Q: The target is dATP triphosphohydrolase from Cyanophage S-2L: MTLQITETYERLRASHISRWGIVQTTYPQNIAEHMWRVWLLCRDWGAAAGMPQHTVRQACEFALVHDLAEIRTGDAPTPHKTPELKELLAGIEAQIVPEVAELEATMAPEARELWKFCDTAEAVLFLKVNGLGAHAYDVQHLLMEQMKRRLMDSVLDVEVQDELMFQFERTIKKT

The starting minibinder is: MRERLREFFARVSDNPEEDADALLRDLRERRPETFNELVKAARRFLFDNGLDLPAEQQRELREILRG

Predicted complex (target, then binder):
Amino acid sequence: MTLQITETYERLRASHISRWGIVQTTYPQNIAEHMWRVWLLCRDWGAAAGMPQHTVRQACEFALVHDLAEIRTGDAPTPHKTPELKELLAGIEAQIVPEVAELEATMAPEARELWKFCDTAEAVLFLKVNGLGAHAYDVQHLLMEQMKRRLMDSVLDVEVQDELMFQFERTIKKT
Amino acid sequence: MRERLREFFARVSDNPEEDADALLRDLRERRPETFNELVKAARRFLFDNGLDLPAEQQRELREILRG
């Protein structure tokens, strides 16, 4: 087995990688499920916010693949990273899935912010339905605060920011 | 603008006159040069003062700031 993922059958293993290792949930969400849900949010919310179609397509394409390196590394982020360790980890991920690293490097800033908002929103929505106990509740609300702060600080136009928040609020109310 | 802000804060704040005046002072000090900068500054003010308002009320504030 080499470090790089080169084959379709290897990428299909995304459904083997569980998320939420230290948060109690009703079932172990896998990264394929997560990535598809992020894609859906990017598509629907990007369109509703009136973002250019090419920007929404970039975010959607990245969403479907953004966690593929976890097929090799697992979903266990290092809690005490130095800048050198973070750079080493990013380099390893780029060796595992160079095509994903290329997508990320060429994304417009607006596409990256749409993707990041939707990625964090998916986590909040998942925990709303599936999180168990006080710790899951605390994580859900921490992620929501982080999502709001990043969106507020982003390069996205304020009208886009408002529509993304409206879509999130509307979705979580039904969730 | 000032009067519309007071009316807005009357619905969303425990100290509407004080919060409206504080926002206007903050915006004058930051000297935002574009509408986008103005709205972002107001949003930061709301967040920093614990006014985590729903998107509909944030949009209303944006329209007040537009004129």

A: All structures and binding outcomes here are predictions from modelled interfaces, not measurements.

Q: In the first round, how's binding affected by E29D, L53G and A55F?

A: Very negatively, the prediction says, with no reliable bound arrangement. In the parent sequence, the best design so far, binder Ala55 nestles against target Met165 and Phe166, and its backbone hydrogen-bonds to target Glu169. Phenylalanine may be too bulky there. Binder Leu53 only grazes the target and Glu29 makes no lasting contact, but their edits could also contribute.

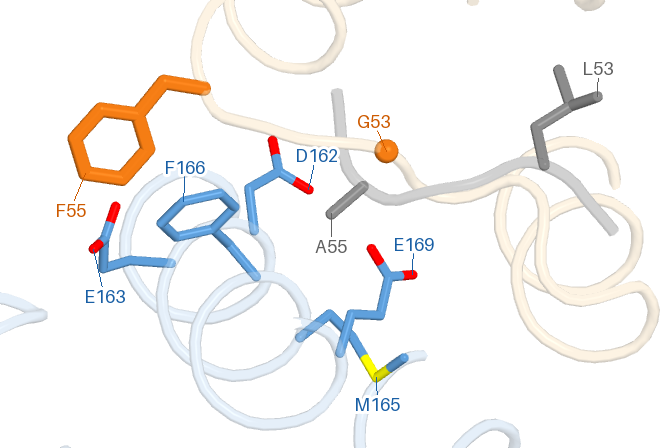
A55F and L53G overlaid on the parent pose near target Met165, Phe166 and Glu169, with old side chains gray, new ones orange and target residues blue. The close-ups each come from a single predicted structure, whose polar contacts are dashed; the text goes by what most predictions agree on, which may be fewer bonds.

Q: Is binding stronger or weaker with N36Q and L53M?

A: Much weaker, as modelled, with no convincing placement. Binder Asn36 in helix 3 originally touches target Val158 and hydrogen-bonds to its backbone, while Leu53 sits in a binder loop. This round cannot separate the two edits.

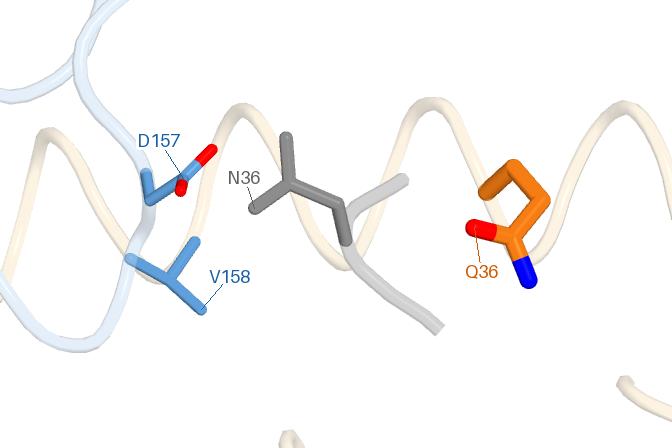
N36Q overlaid on the parent pose beside target Asp157 and Val158.

Q: Would F47L hurt how this binder sticks to the target?

A: Yes, it's predicted to hurt badly, leaving the pose uncertain. Binder Phe47, in helix 3, lies against target Arg149 and Met152. Leucine is hydrophobic too, but probably cannot replace the broad face of the ring.

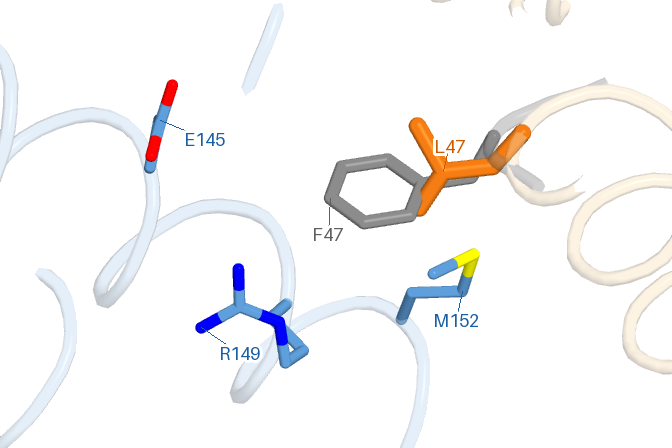
F47L beside target Glu145, Arg149 and Met152.

Q: Is combining R43G, F47Y and A55D deleterious to binding?

A: Yes, severely so in the prediction, and no clear pose emerges. Glycine removes the side chain through which binder Arg43 hydrogen-bonds to target Gln161 and forms a salt bridge with Asp162. Tyrosine adds a hydroxyl to the binder's packing ring, and aspartate brings negative charge near target Met165, Phe166 and Glu169. Any of these could be costly.

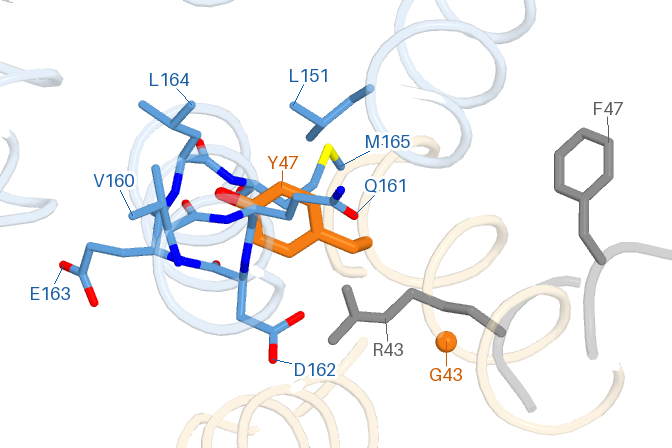
F47Y and R43G overlaid on the parent pose near target Gln161, Asp162 and Met165.

Q: How do K40M, E56H and R59N affect binding?

A: Negatively, by a large computed margin, with no dependable pose. Binder Lys40 rests on target Val158 and donates a hydrogen bond to the backbone of Ser154, which methionine's side chain cannot do. That is a plausible cause, though the edits at binder Glu56 and Arg59, which only skim the target, may matter too.

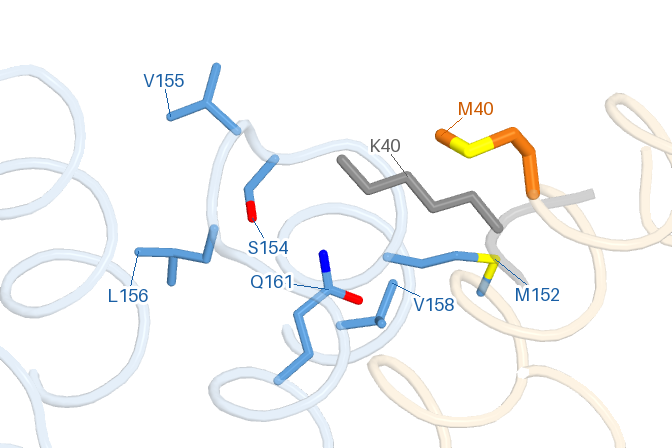
K40M overlaid on the parent pose near target Ser154, Leu156 and Val158.

Q: Pick the word for binding with F9L, R44K and Q58M: stronger or weaker?

A: Stronger, as predicted, so all three enter the parent sequence. In helix 4, binder Gln58 hardly reaches target Asp162, whereas methionine settles against target Met165, a likely hydrophobic gain. Binder Lys44 keeps arginine's salt bridge to target Asp153 and its proximity to the like-charged Arg149, but loses packing against Met152. Binder position 9 has no stable target contact either way. No single edit can take the credit.

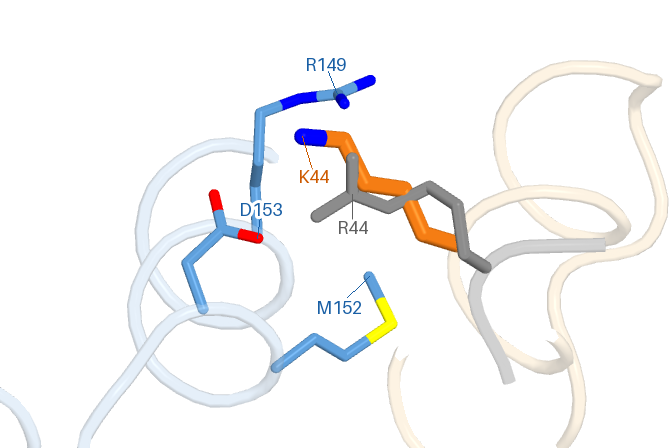
R44K beside target Arg149, Met152 and Asp153.

Q: Would K40A with R43W hurt binding?

A: Yes, it's expected to hurt greatly, and the binder has no well-defined placement. Binder Lys40 now hydrogen-bonds to the backbones of target Ser154 and Leu156, and binder Arg43 pairs with target Asp162. Alanine cannot make those bonds and tryptophan has no charge, so both plausibly suit this polar patch poorly.

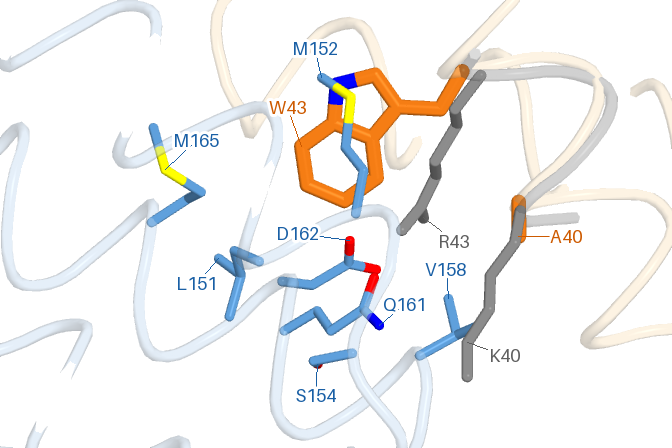
R43W and K40A near target Ser154, Val158, Gln161 and Asp162.

Q: Are D26S, N36D and A55P together deleterious?

A: Yes, strongly deleterious as computed, with no trustworthy pose. Aspartate lacks the donor that binder Asn36 probably offers the backbone of target Val158. Proline lacks a backbone NH, which could break the bond from binder position 55 to target Glu169. Binder Asp26 has no persistent target contact to lose.

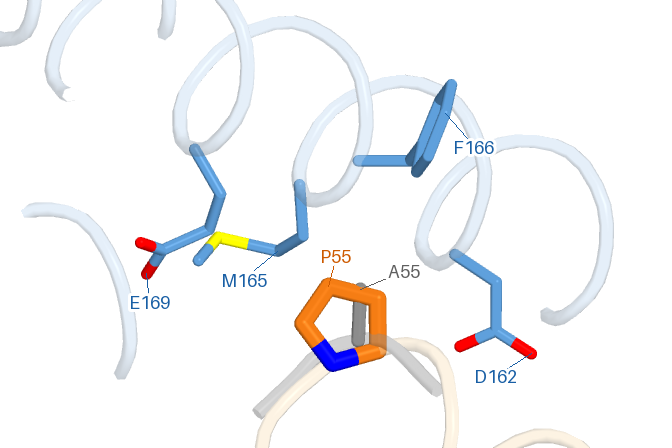
A55P near target Met165, Phe166 and Glu169.

Q: How's binding affected by N36Q alone?

A: Positively, in the prediction, and the edit joins the parent sequence. Binder Gln36 keeps the packing and backbone bond with target Val158, and also touches target Asp157 and hydrogen-bonds to Glu159. The longer amide seems to reach this loop and helix start better, although binder Arg62 loses its salt bridge to target Glu159. This casts suspicion on L53M in the second round, but the parent sequence differs too.

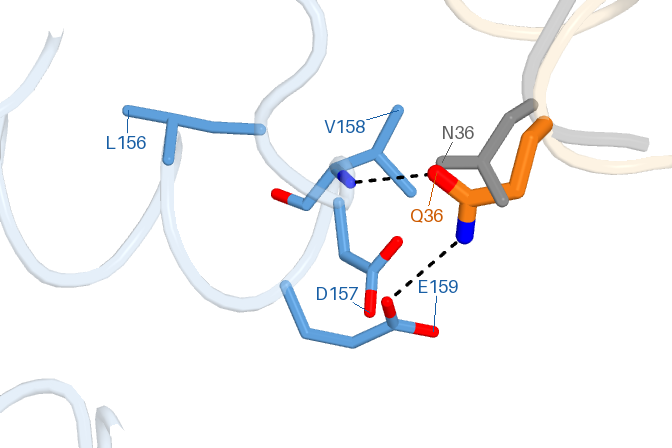
N36Q beside target Asp157, Val158 and Glu159.

Q: Stronger or weaker with V39A, F47K and R59E?

A: Far weaker, as modelled, with no credible pose. Binder Val39 contacts target Val158, and binder Phe47 here spreads across target Glu145, Lys148, Arg149 and Met152. Alanine offers less surface, lysine puts positive charge near the target's basic pair, and Glu59 puts negative charge near target Asp162. Each may contribute.

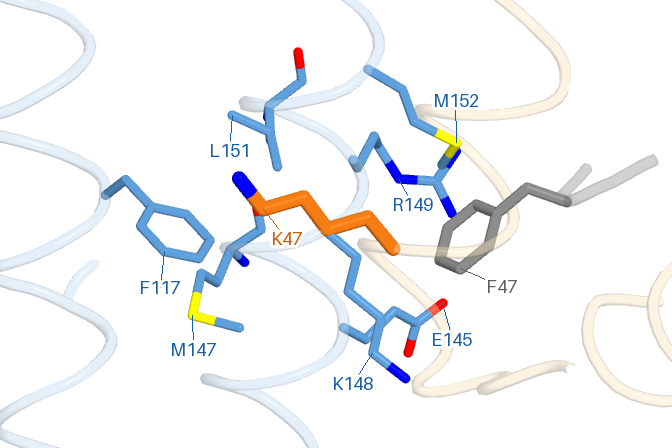
F47K overlaid on the parent pose near target Glu145, Lys148, Arg149 and Met152.

Q: Would R66K hurt how the binder sticks?

A: No, it's predicted to have no real effect, and the parent sequence keeps arginine. Binder Arg66 forms a salt bridge with target Glu159, while lysine makes no consistent contact. That bridge, at the binder's end, apparently adds little.

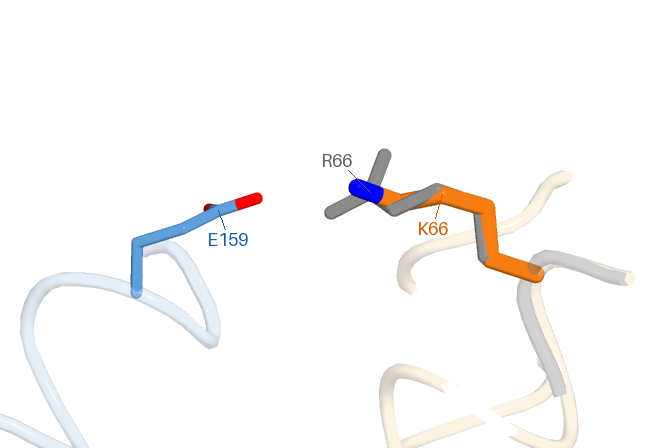
R66K near target Glu159.

Q: Is the set F35H, V39I and A55D deleterious?

A: Yes, the predicted loss is large and the pose unresolved. Aspartate at binder position 55 again faces a hydrophobic target patch and the acidic Glu169. Isoleucine might also crowd target Val158, where binder Val39 fits, while binder Phe35 only brushes that area. The effects cannot be separated.

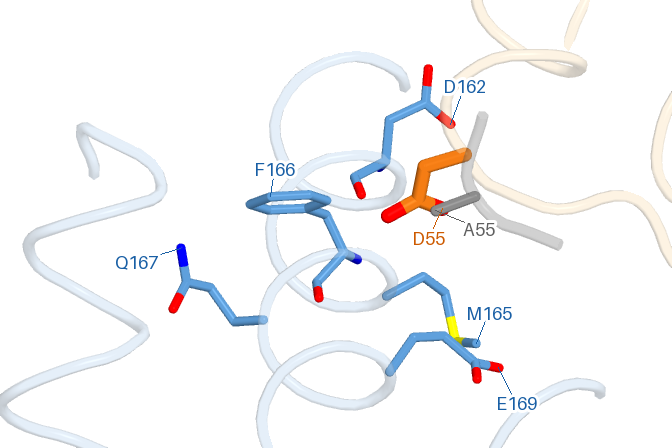
A55D near target Met165, Phe166 and Glu169.

Q: How's binding affected by N15Q and P54S?

A: Positively, by prediction, and both are carried forward. Both lie in binder loops: position 15 still has no regular target contact, and position 54 still just grazes target Glu169. Elsewhere, binder Arg43 regains its hydrogen bond to target Gln161, while binder Phe47 and Asp52 lose packing against target Lys148. These contacts don't clearly explain the gain.

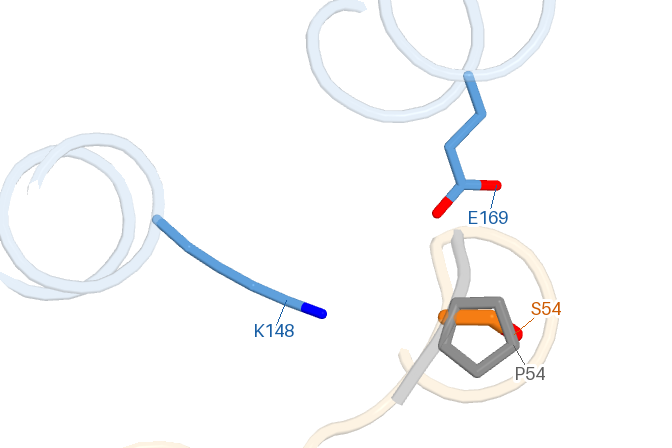
P54S near target Lys148 and Glu169.

Q: Which word fits binding with A41E and L53M: stronger or weaker?

A: Weaker, as computed, so neither is kept. The backbone of binder Leu53 hydrogen-bonds to target Lys148, and methionine trades that bond for packing against target Met152. Binder Arg43 and Phe47 gain packing too, so added contact need not mean improvement. The loop may shift unfavorably, though binder Glu41 could matter despite having no firm target contact.

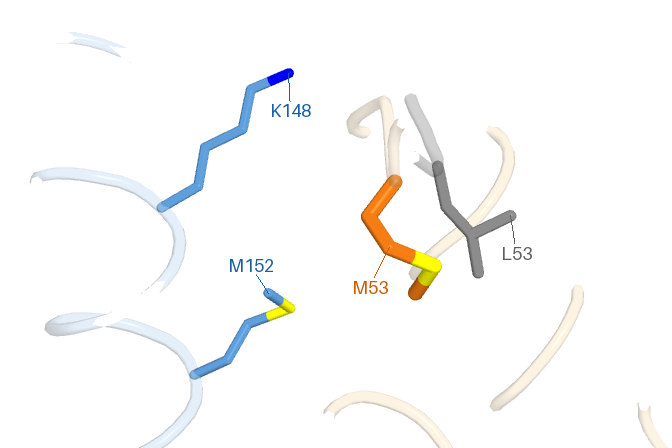
L53M beside target Lys148 and Met152.

Q: Would F47L with M58N hurt binding?

A: Yes, it's predicted to hurt, and the parent sequence stands. Binder Leu47 still touches target Met152 but loses the ring's contact with Arg149. Binder Asn58 gives up target Met165 and scarcely reaches Asp162, and binder Arg43 loses its bond to target Gln161. Reduced hydrophobic coverage is a reasonable explanation.

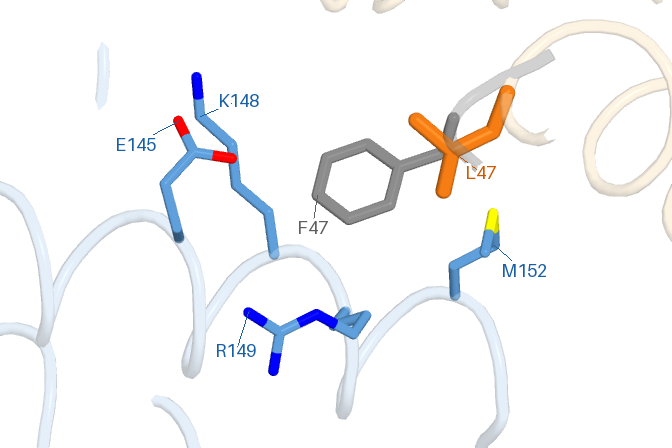
F47L near target Lys148, Arg149 and Met152.

Q: Which design is best overall?

A: The one carrying F9L, N15Q, N36Q, R44K, P54S and Q58M, predicted to bind far better than the start, with a confidently modelled interface: MRERLREFLARVSDQPEEDADALLRDLRERRPETFQELVKAARKFLFDNGLDLSAEQMRELREILRG

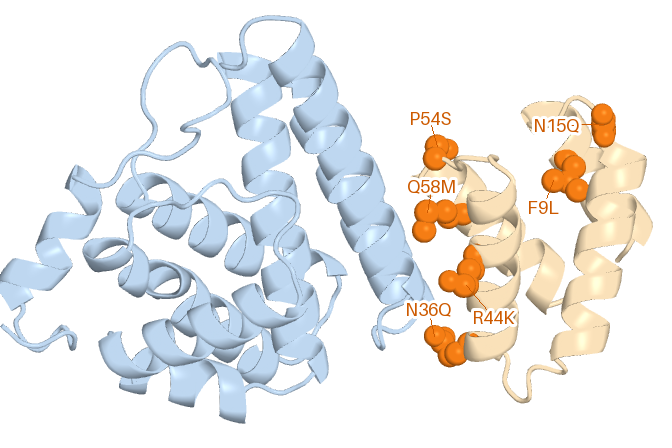
The final complex, with the target pale blue, the binder pale orange and side chains that differ from the start as orange spheres.

Q: What does this target want from a binder?

A: The predictions favor hydrophobic contacts from binder helices 3 and 4, surrounded by matching polar groups. Binder Phe47 covers target Arg149 and Met152, binder Val39 meets target Val158, and binder Ala55 and Met58 sit against target Met165. Glutamine at binder position 36 and lysine at 40 hydrogen-bond to the backbone of the target's Ser154 to Val158 stretch. Binder Arg43 and Arg62 pair with target Asp162, and binder Lys44 with target Asp153. Binder Asp48 and Asp52 complement target Arg149 and Lys148.

Single edits most clearly favor Gln36 over asparagine and Phe47 over leucine, while binder position 66 tolerates lysine. Combined edits suggest, less firmly, keeping the binder's positive side chains at 40 and 43 and its leucine at 53, and avoiding charge at 47 and bulky, acidic or proline residues at 55.